Client: The target is a bacterial type II toxin-antitoxin system RelE/ParE family toxin: MAYKIEWDIRAYRELKEINNKDAVRILNAVNKLYKQPYVSGEPLEGKFKGKYRMRVGDYRVIYWVKEDEKTVYIISVGHRKDIYR

The starting antibody Fv, numbered sequentially along each chain, is: VH: QVQLQESGPGLVKPSETLSLTCTVSGGSVSGSSWSWIRQPPGKGLEWIGYILYSGSTYYNPSLKSRVTISVDTAKNQFSLNLNSVTAADTAVYYCARDFIIYISGGGPLIYMDVWGQGTPVTVSS VL: DIVMTQSPLSLPVTPGEPASMSCRSSQSSVYSDGYNDFDWYLQKPGQSPQLLIYLRYIIYSGVSDRFSGSGSGTNFTLKISRVEAEDVGVYYCMQSIQDPVTFGPGTKVDIK

The two are predicted to dock like this:
């Protein structure tokens, strides 16, 4: 069962500010979410309950799995100490 | 890994339908979005349309009334039909795998990351 | 339709030297937030096009890091830091943000 990957515009802009090598690694990791988004990342707690985090080197990808639409929504991408949302 | 090969007749008569098939190997036709692109002799590239993994199709408005793109999952193929051809449809036809990024509130960004070798088609009496 | 233009249309190069080419769209995306990203394809003589750079600056897998992309707004640049003989071909820019997908006319790169 495949999921659609959809980017929040701000997450997309964040990706474009990352150096080439790390951006490629992030894109490759995000694209793999189409198969098993619940396995590839960790569920978050507290104010971020219902969202997931995937680690890619020094970067973190925050995403939401909207199961009823079969969509992984990429909320933010950032360095581990700078991630906001 | 994923490889694409176009097939179909190289010569088509005016007013007839051009039918091309792209065979996918090393991957599943069901797992991706697929594009058709053409290149008239000595000219640049013209996007024809794509079919999404959902089955939804999008066609270049200049060709929309004449174009159909479809998928055959049993044969692991996708196809192009272009009706009522004229000499202007003479071109090399390419199939391609799309890499798609969907942006909320916008249209999809599409990159054609795997291309077939191309198949020349001449429309002539 | 967004019209893509490229400059120069013909670019003679010497191996070992840098090369640069540009791409311009007829207007910005309808999305006013600067969401204009071009992609670059190379068509070597007798071959099908191949993806070089997407999202403006990201080098596709297997493509040499001698290639780099940059730009903003409606103007984008592809650079080759050191030209090699295998870089000969026609370079096309492309946009897919607004339907229909459109390509530039190409920059033909040849050895002097």
């Amino acid at each position: 069962m495949a999921y659609k990957i959809e980017w929040d515009i701000r997450a997309y802009r964040e990706l474009k500010e990352i150096n080439n090598k790390d951006a490629v690694r992030i894109l490759n990791a995000v694209n793999k979410l189409y198969k098993q988004p619940y396995v590839s990342g960790e569920p978050l707690e507290g104010k971020f309950k219902g969202k997931y985090r995937m680690r890619v080197g020094d970067y973190r990808v925050i995403y939401w799995v909207k199961e009823d639409e079969k969509t992984v929504y990429i909320i933010s991408v950032g360095h581990r100490k700078d991630i906001y949302r | 890994q994923v490889q694409l090969q176009e097939s179909g007749p190289g010569l088509v008569k005016p007013s007839e339908t051009l039918s091309l098939t792209c065979t996918v190997s090393g991957g599943s036709v069901s797992g991706s979005s697929w594009s058709w692109i053409r290149q008239p002799p000595g000219k640049g590239l013209e996007w024809i349309g794509y079919i999404l993994y959902s089955g939804s199709t999008y066609y270049n408005p200049s060709l929309k009334s004449r174009v159909t793109i479809s998928v055959d999952t049993a044969k692991n193929q996708f196809s192009l039909n272009l009706n009522s051809v004229t000499a202007a449809d003479t071109a090399v036809y390419y199939c391609a795998r799309d890499f798609i990024i969907y942006i909320s509130g916008g249209g999809p960004l599409i990159y054609m990351d795997v291309w077939g070798q191309g198949t020349p088609v001449t429309v002539s009496s | 339709d967004i019209v893509m233009t490229q400059s120069p249309l013909s670019l003679p190069v010497t191996p070992g030297e840098p090369a640069s080419m540009s791409c311009r769209s007829s207007q910005s995306s309808v999305y006013s937030d600067g969401y204009n990203d071009f992609d670059w394809y190379l068509q070597k003589p007798g071959q099908s096009p191949q993806l070089l750079i997407y999202l403006r600056y990201i080098i596709y897998s297997g493509v040499s890091d001698r290639f780099s992309g940059s730009g903003s707004g409606t103007n984008f640049t592809l650079k080759i830091s050191r030209v090699e003989a295998e870089d000969v071909g026609v370079y096309y820019c492309m946009q897919s943000i607004q339907d229909p997908v459109t390509f530039g006319p190409g920059t033909k790169v040849d050895i002097k």

Consultant: Every structure and binding outcome here is a computed prediction, not a measurement.

Client: Does light-chain I58F bring about stronger binding than the starting design shows?

Consultant: Yes, stronger binding is predicted. In CDR-L2, isoleucine meets only target V24, whereas phenylalanine spreads across target L15, K16, A23, V24 and L27. The larger ring probably fills this mostly hydrophobic helical patch better. This mutant becomes the running best.

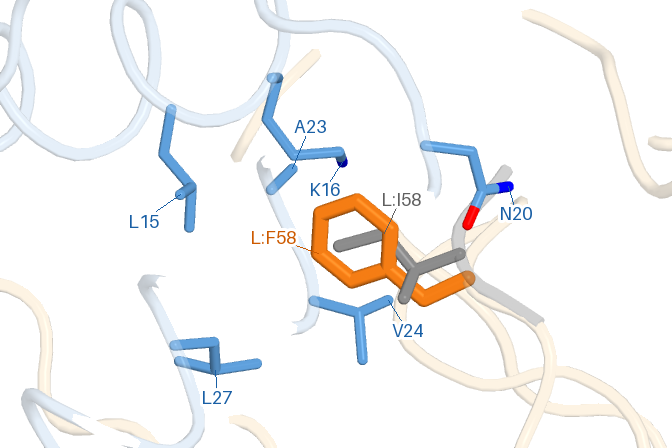
Light-chain I58F, with the old side chain in gray, the new one in orange, and target L15, K16, N20, A23, V24 and L27 in blue. Each close-up shows one of several predicted models, with close polar atoms joined by dashes; the text counts only contacts that most of the models share.

Client: Is light-chain D33E with Y57S an improvement or a regression?

Consultant: A large predicted improvement, and both mutations are carried forward. In CDR-L1, D33 has no stable contact in the preceding mutant, and E33 just grazes target R13. In CDR-L2, S57 gives up tyrosine's packing and hydrogen bond with target K16 but keeps its backbone bond to target N20. Heavy-chain Y102 trades packing against target I5 for a backbone hydrogen bond. These changes don't readily explain such a gain, and neither mutation can be credited alone.

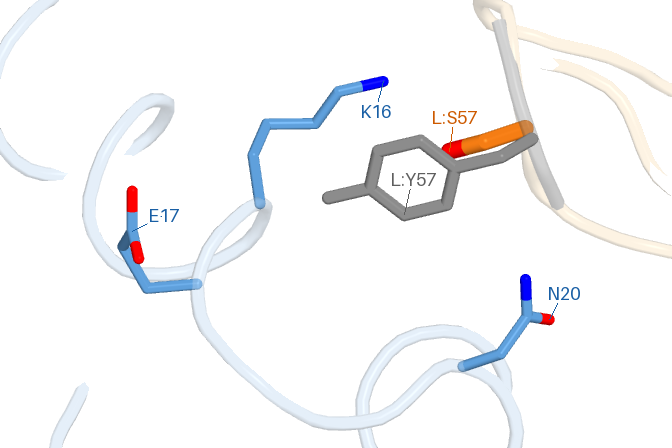
Light-chain Y57S beside target K16, E17 and N20.

Client: Can heavy-chain L109S be regarded as beneficial for engaging the target?

Consultant: No, it is predicted to be strongly detrimental. This CDR-H3 leucine only brushes target Y12, and serine makes no lasting contact. Heavy-chain Y53 also loses its hydrogen bond to the backbone of target K4. The penalty seems large for such changes, so leucine may help support the loop's shape.

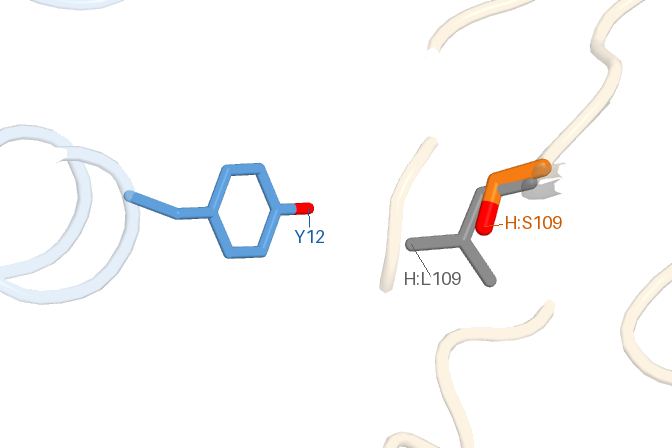
Heavy-chain L109S beside target Y12.

Client: How does light-chain I59R with Y60F look for binding?

Consultant: Unremarkable, with predicted binding about unchanged, so the running best stays. In CDR-L2, I59's backbone hydrogen bond to target N20 gives way to glancing contacts from arginine with target N20 and V24. Neither ring at position 60 engages the target, which may be why that swap is tolerated.

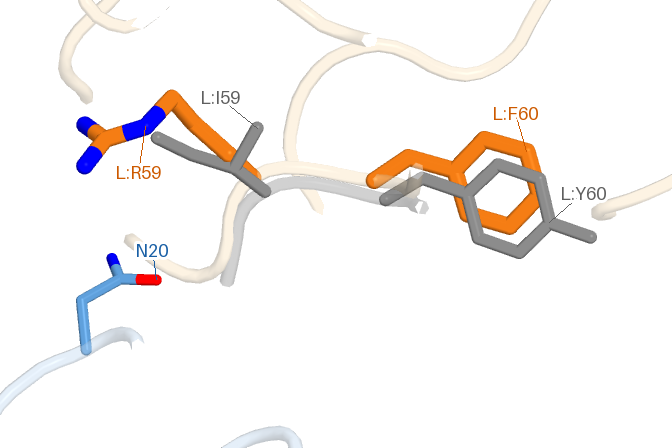
Light-chain I59R and Y60F with target N20.

Client: Does light-chain L55I with F58Y give stronger binding than the running best?

Consultant: No, modelled binding weakens. In CDR-L2, I55 rests against target Y12 and K16 in place of L55's backbone bond to K16. Y58 loses phenylalanine's broad packing and merely skims target K16. Its hydroxyl may suit the greasy patch poorly, though the two mutations aren't separated.

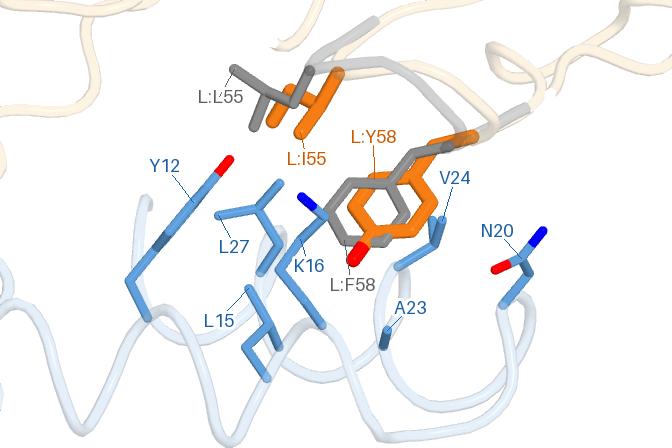
Light-chain L55I and F58Y with target Y12, L15, K16, N20, A23, V24 and L27.

Client: Is light-chain F58P an improvement or a regression?

Consultant: A predicted regression. Proline leaves the hydrophobic patch, making only faint contact with target N20, and the antibody shifts on the target. This single mutation supports the value of the phenyl ring, although proline may also distort the loop.

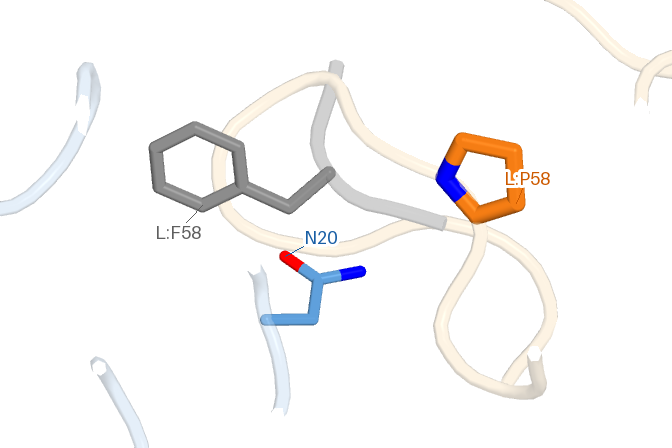
Light-chain F58P near target N20, with the old binder laid onto the new pose.

Client: Can heavy-chain L109V be considered beneficial?

Consultant: No, it is computed to be detrimental. As with serine, the light touch on target Y12 disappears, along with heavy-chain Y53's bond to target K4. Valine costs less than serine, suggesting that both hydrophobicity and leucine's reach matter.

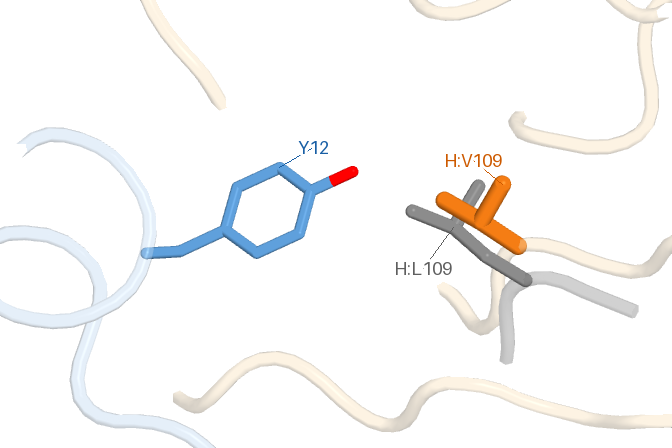
Heavy-chain L109V beside target Y12.

Client: How does light-chain Y54N look?

Consultant: Poor; predicted binding deteriorates sharply. This framework tyrosine lies against target L27. The mutant can't be placed reliably on the target, so its contacts are unknown. Plausibly, small polar asparagine cannot replace the ring's packing.

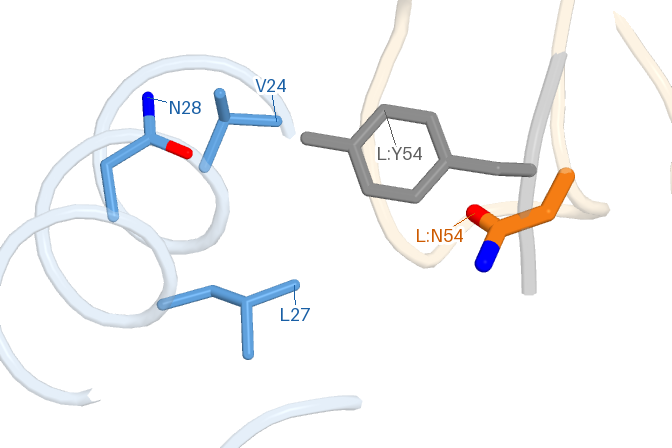
Light-chain Y54N laid onto the earlier design's pose, with target V24, L27 and N28.

Client: Does heavy-chain F99V with light-chain R56Y strengthen binding?

Consultant: No, binding is predicted to weaken greatly. In CDR-H3, F99 sits against target N31, which valine hardly reaches. In CDR-L2, Y56 packs against target K16 and removes a positive charge near it. That sounds helpful, but light-chain D37 loses its salt bridge to that lysine, and heavy-chain Y111 its hydrogen bond to target N31. Either mutation could be responsible.

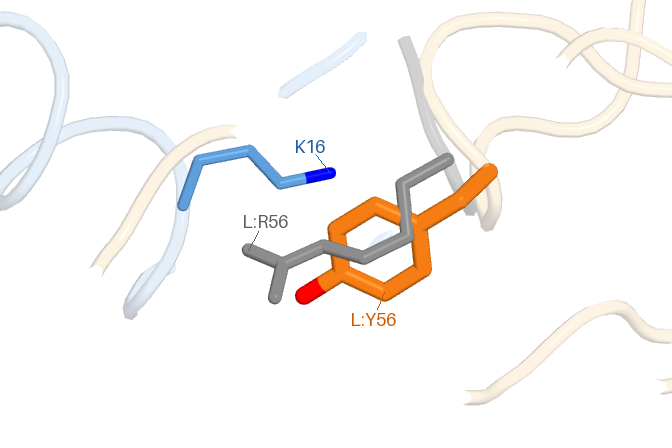
Light-chain R56Y beside target K16.

Client: Is heavy-chain Y102R with light-chain Y35S an improvement or a regression over the running best?

Consultant: A regression, by prediction. In CDR-H3, R102 retains packing with target E6 and the backbone bond to W7, but loses tyrosine's contacts with target K4 and I5. In CDR-L1, S35 loses the packing against target I9 and Y12. Removing either aromatic surface could account for the decline.

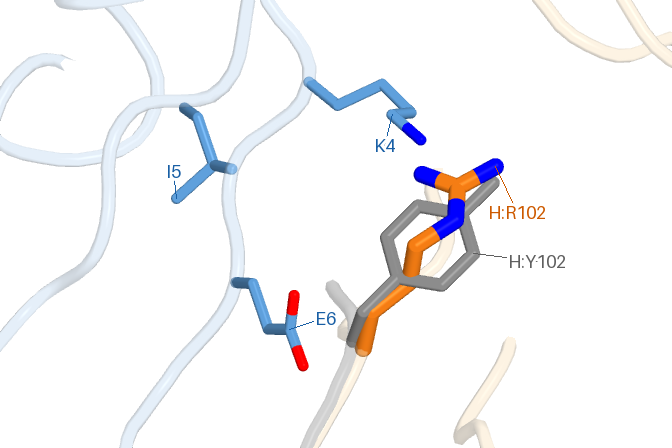
Heavy-chain Y102R with target K4, I5 and E6.

Client: Can heavy-chain I101W be regarded as beneficial?

Consultant: No, it is predicted to be highly detrimental. This CDR-H3 isoleucine contacts target W7 and Y12, and tryptophan adds L15 and L27. However, heavy-chain Y53 and Y102 lose their hydrogen bonds to the target's backbone at K4 and I5. The bulky ring may push its neighbors off that strand, so extra local contact need not help.

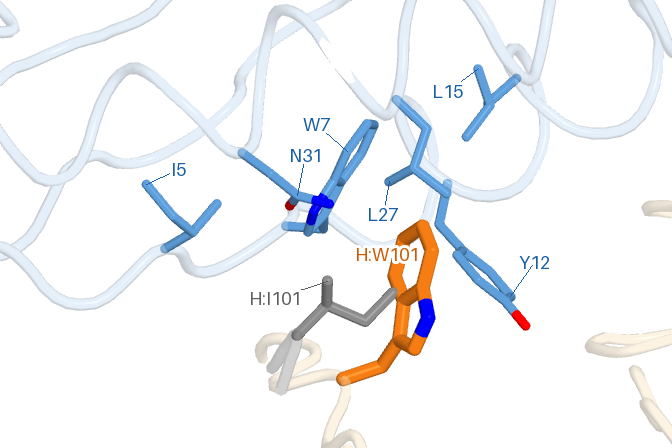
Heavy-chain I101W with target I5, W7, Y12, L15, L27 and N31.

Client: How does light-chain L55I with F58L look for binding?

Consultant: Poor; modelled binding deteriorates. I55 again swaps a backbone bond for packing against target Y12 and K16, while L58 keeps only target V24 from phenylalanine's patch. Hydrophobicity alone seems insufficient at position 58, though L55I may share the blame.

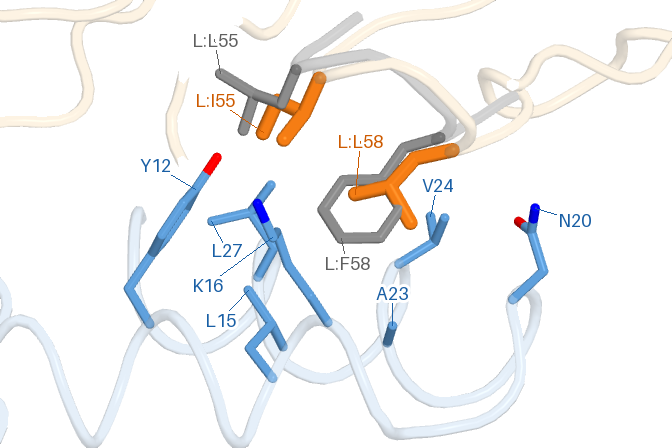
Light-chain L55I and F58L with target Y12, L15, K16, N20, A23, V24 and L27.

Client: Does heavy-chain I101V with light-chain D37E bring about stronger binding?

Consultant: Yes, stronger binding is predicted, and this mutant becomes the running best. V101 releases target W7 but stays against Y12. In CDR-L1, E37 preserves aspartate's hydrogen bond to target Y12 and salt bridge to K16, and adds packing on that tyrosine. Heavy-chain S104 gains a hydrogen bond to target E6, and heavy-chain Y111 replaces light-chain Y54 against target L27. The longer acid and smaller hydrophobe may fit better around target Y12, but their contributions can't be separated.

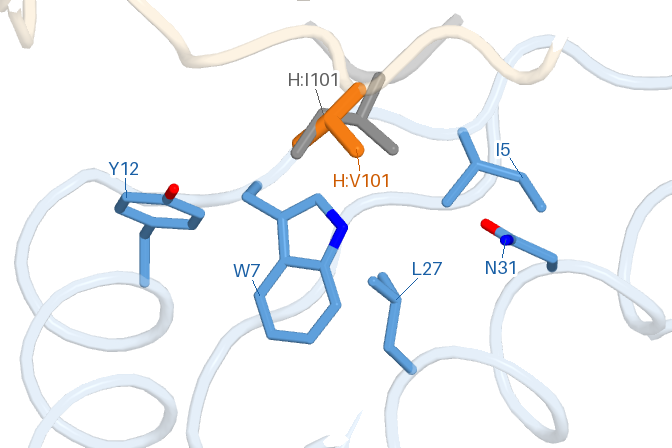
Heavy-chain I101V with target I5, W7, Y12, L27 and N31.

Client: Is heavy-chain Y53S with I103V an improvement or a regression?

Consultant: Neither; it is predicted to perform on par, and isn't kept. In CDR-H3, V103 covers target I9 and Y12 as isoleucine does. In CDR-H2, S53 only grazes target A2, losing tyrosine's packing along A2, Y3 and K4 and its hydrogen bond to K4. That bond therefore looks dispensable, and its loss is a doubtful explanation for earlier setbacks.

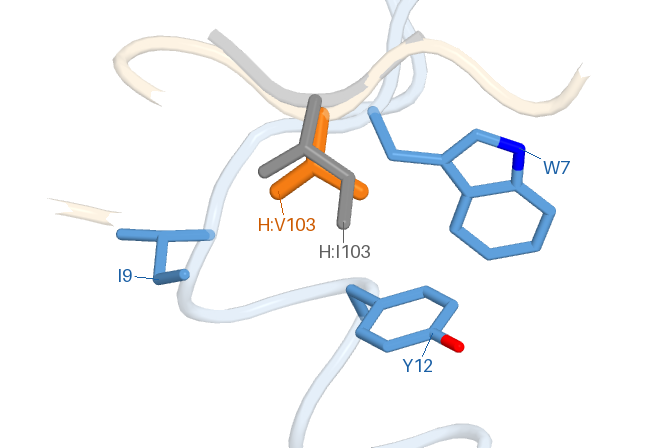
Heavy-chain I103V with target W7, I9 and Y12.

Client: Can heavy-chain F99K with light-chain L55W be considered beneficial?

Consultant: No, the pair is predicted to be severely detrimental. K99 loses phenylalanine's contact with target N31. W55 keeps the backbone bond to target K16 and adds packing against Y12 and L27, while heavy-chain V101 loses contact with target Y12. Crowding by tryptophan, loss of the phenyl ring or the new charge could each contribute.

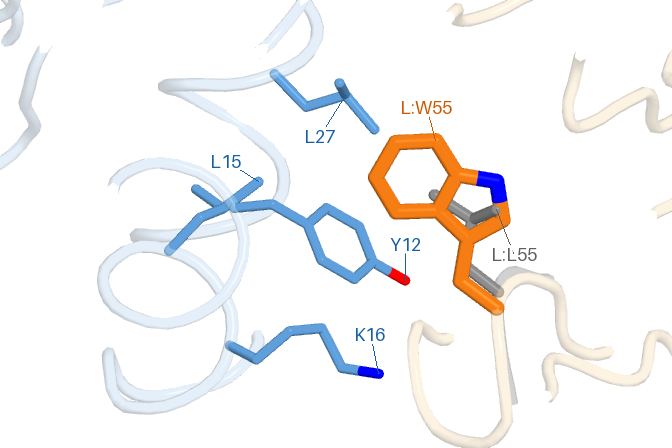
Light-chain L55W with target Y12, L15, K16 and L27.

Client: Which design is best overall?

Consultant: The one combining heavy-chain I101V with light-chain D33E, D37E, Y57S and I58F. It is predicted to bind far better than the start, with a confidently modelled interface: VH: QVQLQESGPGLVKPSETLSLTCTVSGGSVSGSSWSWIRQPPGKGLEWIGYILYSGSTYYNPSLKSRVTISVDTAKNQFSLNLNSVTAADTAVYYCARDFIVYISGGGPLIYMDVWGQGTPVTVSS VL: DIVMTQSPLSLPVTPGEPASMSCRSSQSSVYSEGYNEFDWYLQKPGQSPQLLIYLRSFIYSGVSDRFSGSGSGTNFTLKISRVEAEDVGVYYCMQSIQDPVTFGPGTKVDIK

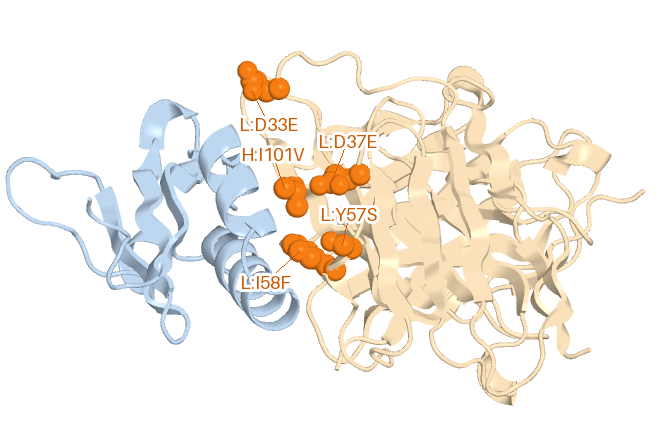
The final complex, with the target in pale blue, the binder in pale orange and side chains that differ from the start as orange spheres.

Client: What does this target want from a binder?

Consultant: On the target's helices, the predictions favor phenylalanine at light-chain 58, covering target L15, K16, A23, V24 and L27. They favor an acid at light-chain 37 linking target Y12 and K16, with glutamate doing well alongside heavy-chain V101. Modest hydrophobic side chains at heavy-chain 101 and 103 join light-chain Y35 around target Y12, while the backbone of light-chain 57 and 59 bonds to target N20.

Along the target's strand, heavy-chain Y102 and S104 form backbone hydrogen bonds with target W7. The predictions also favor keeping heavy-chain L109 and light-chain Y54 despite their sparse contacts, and probably heavy-chain F99 against target N31, though it changes only in paired mutants.

They disfavor tryptophan at heavy-chain 101, shorter side chains at heavy-chain 109 and replacing light-chain F58. Every mutant altering light-chain L55 also fares worse, always with another mutation present. Overall, they favor side chains sized to their patch over added bulk that disturbs neighboring contacts.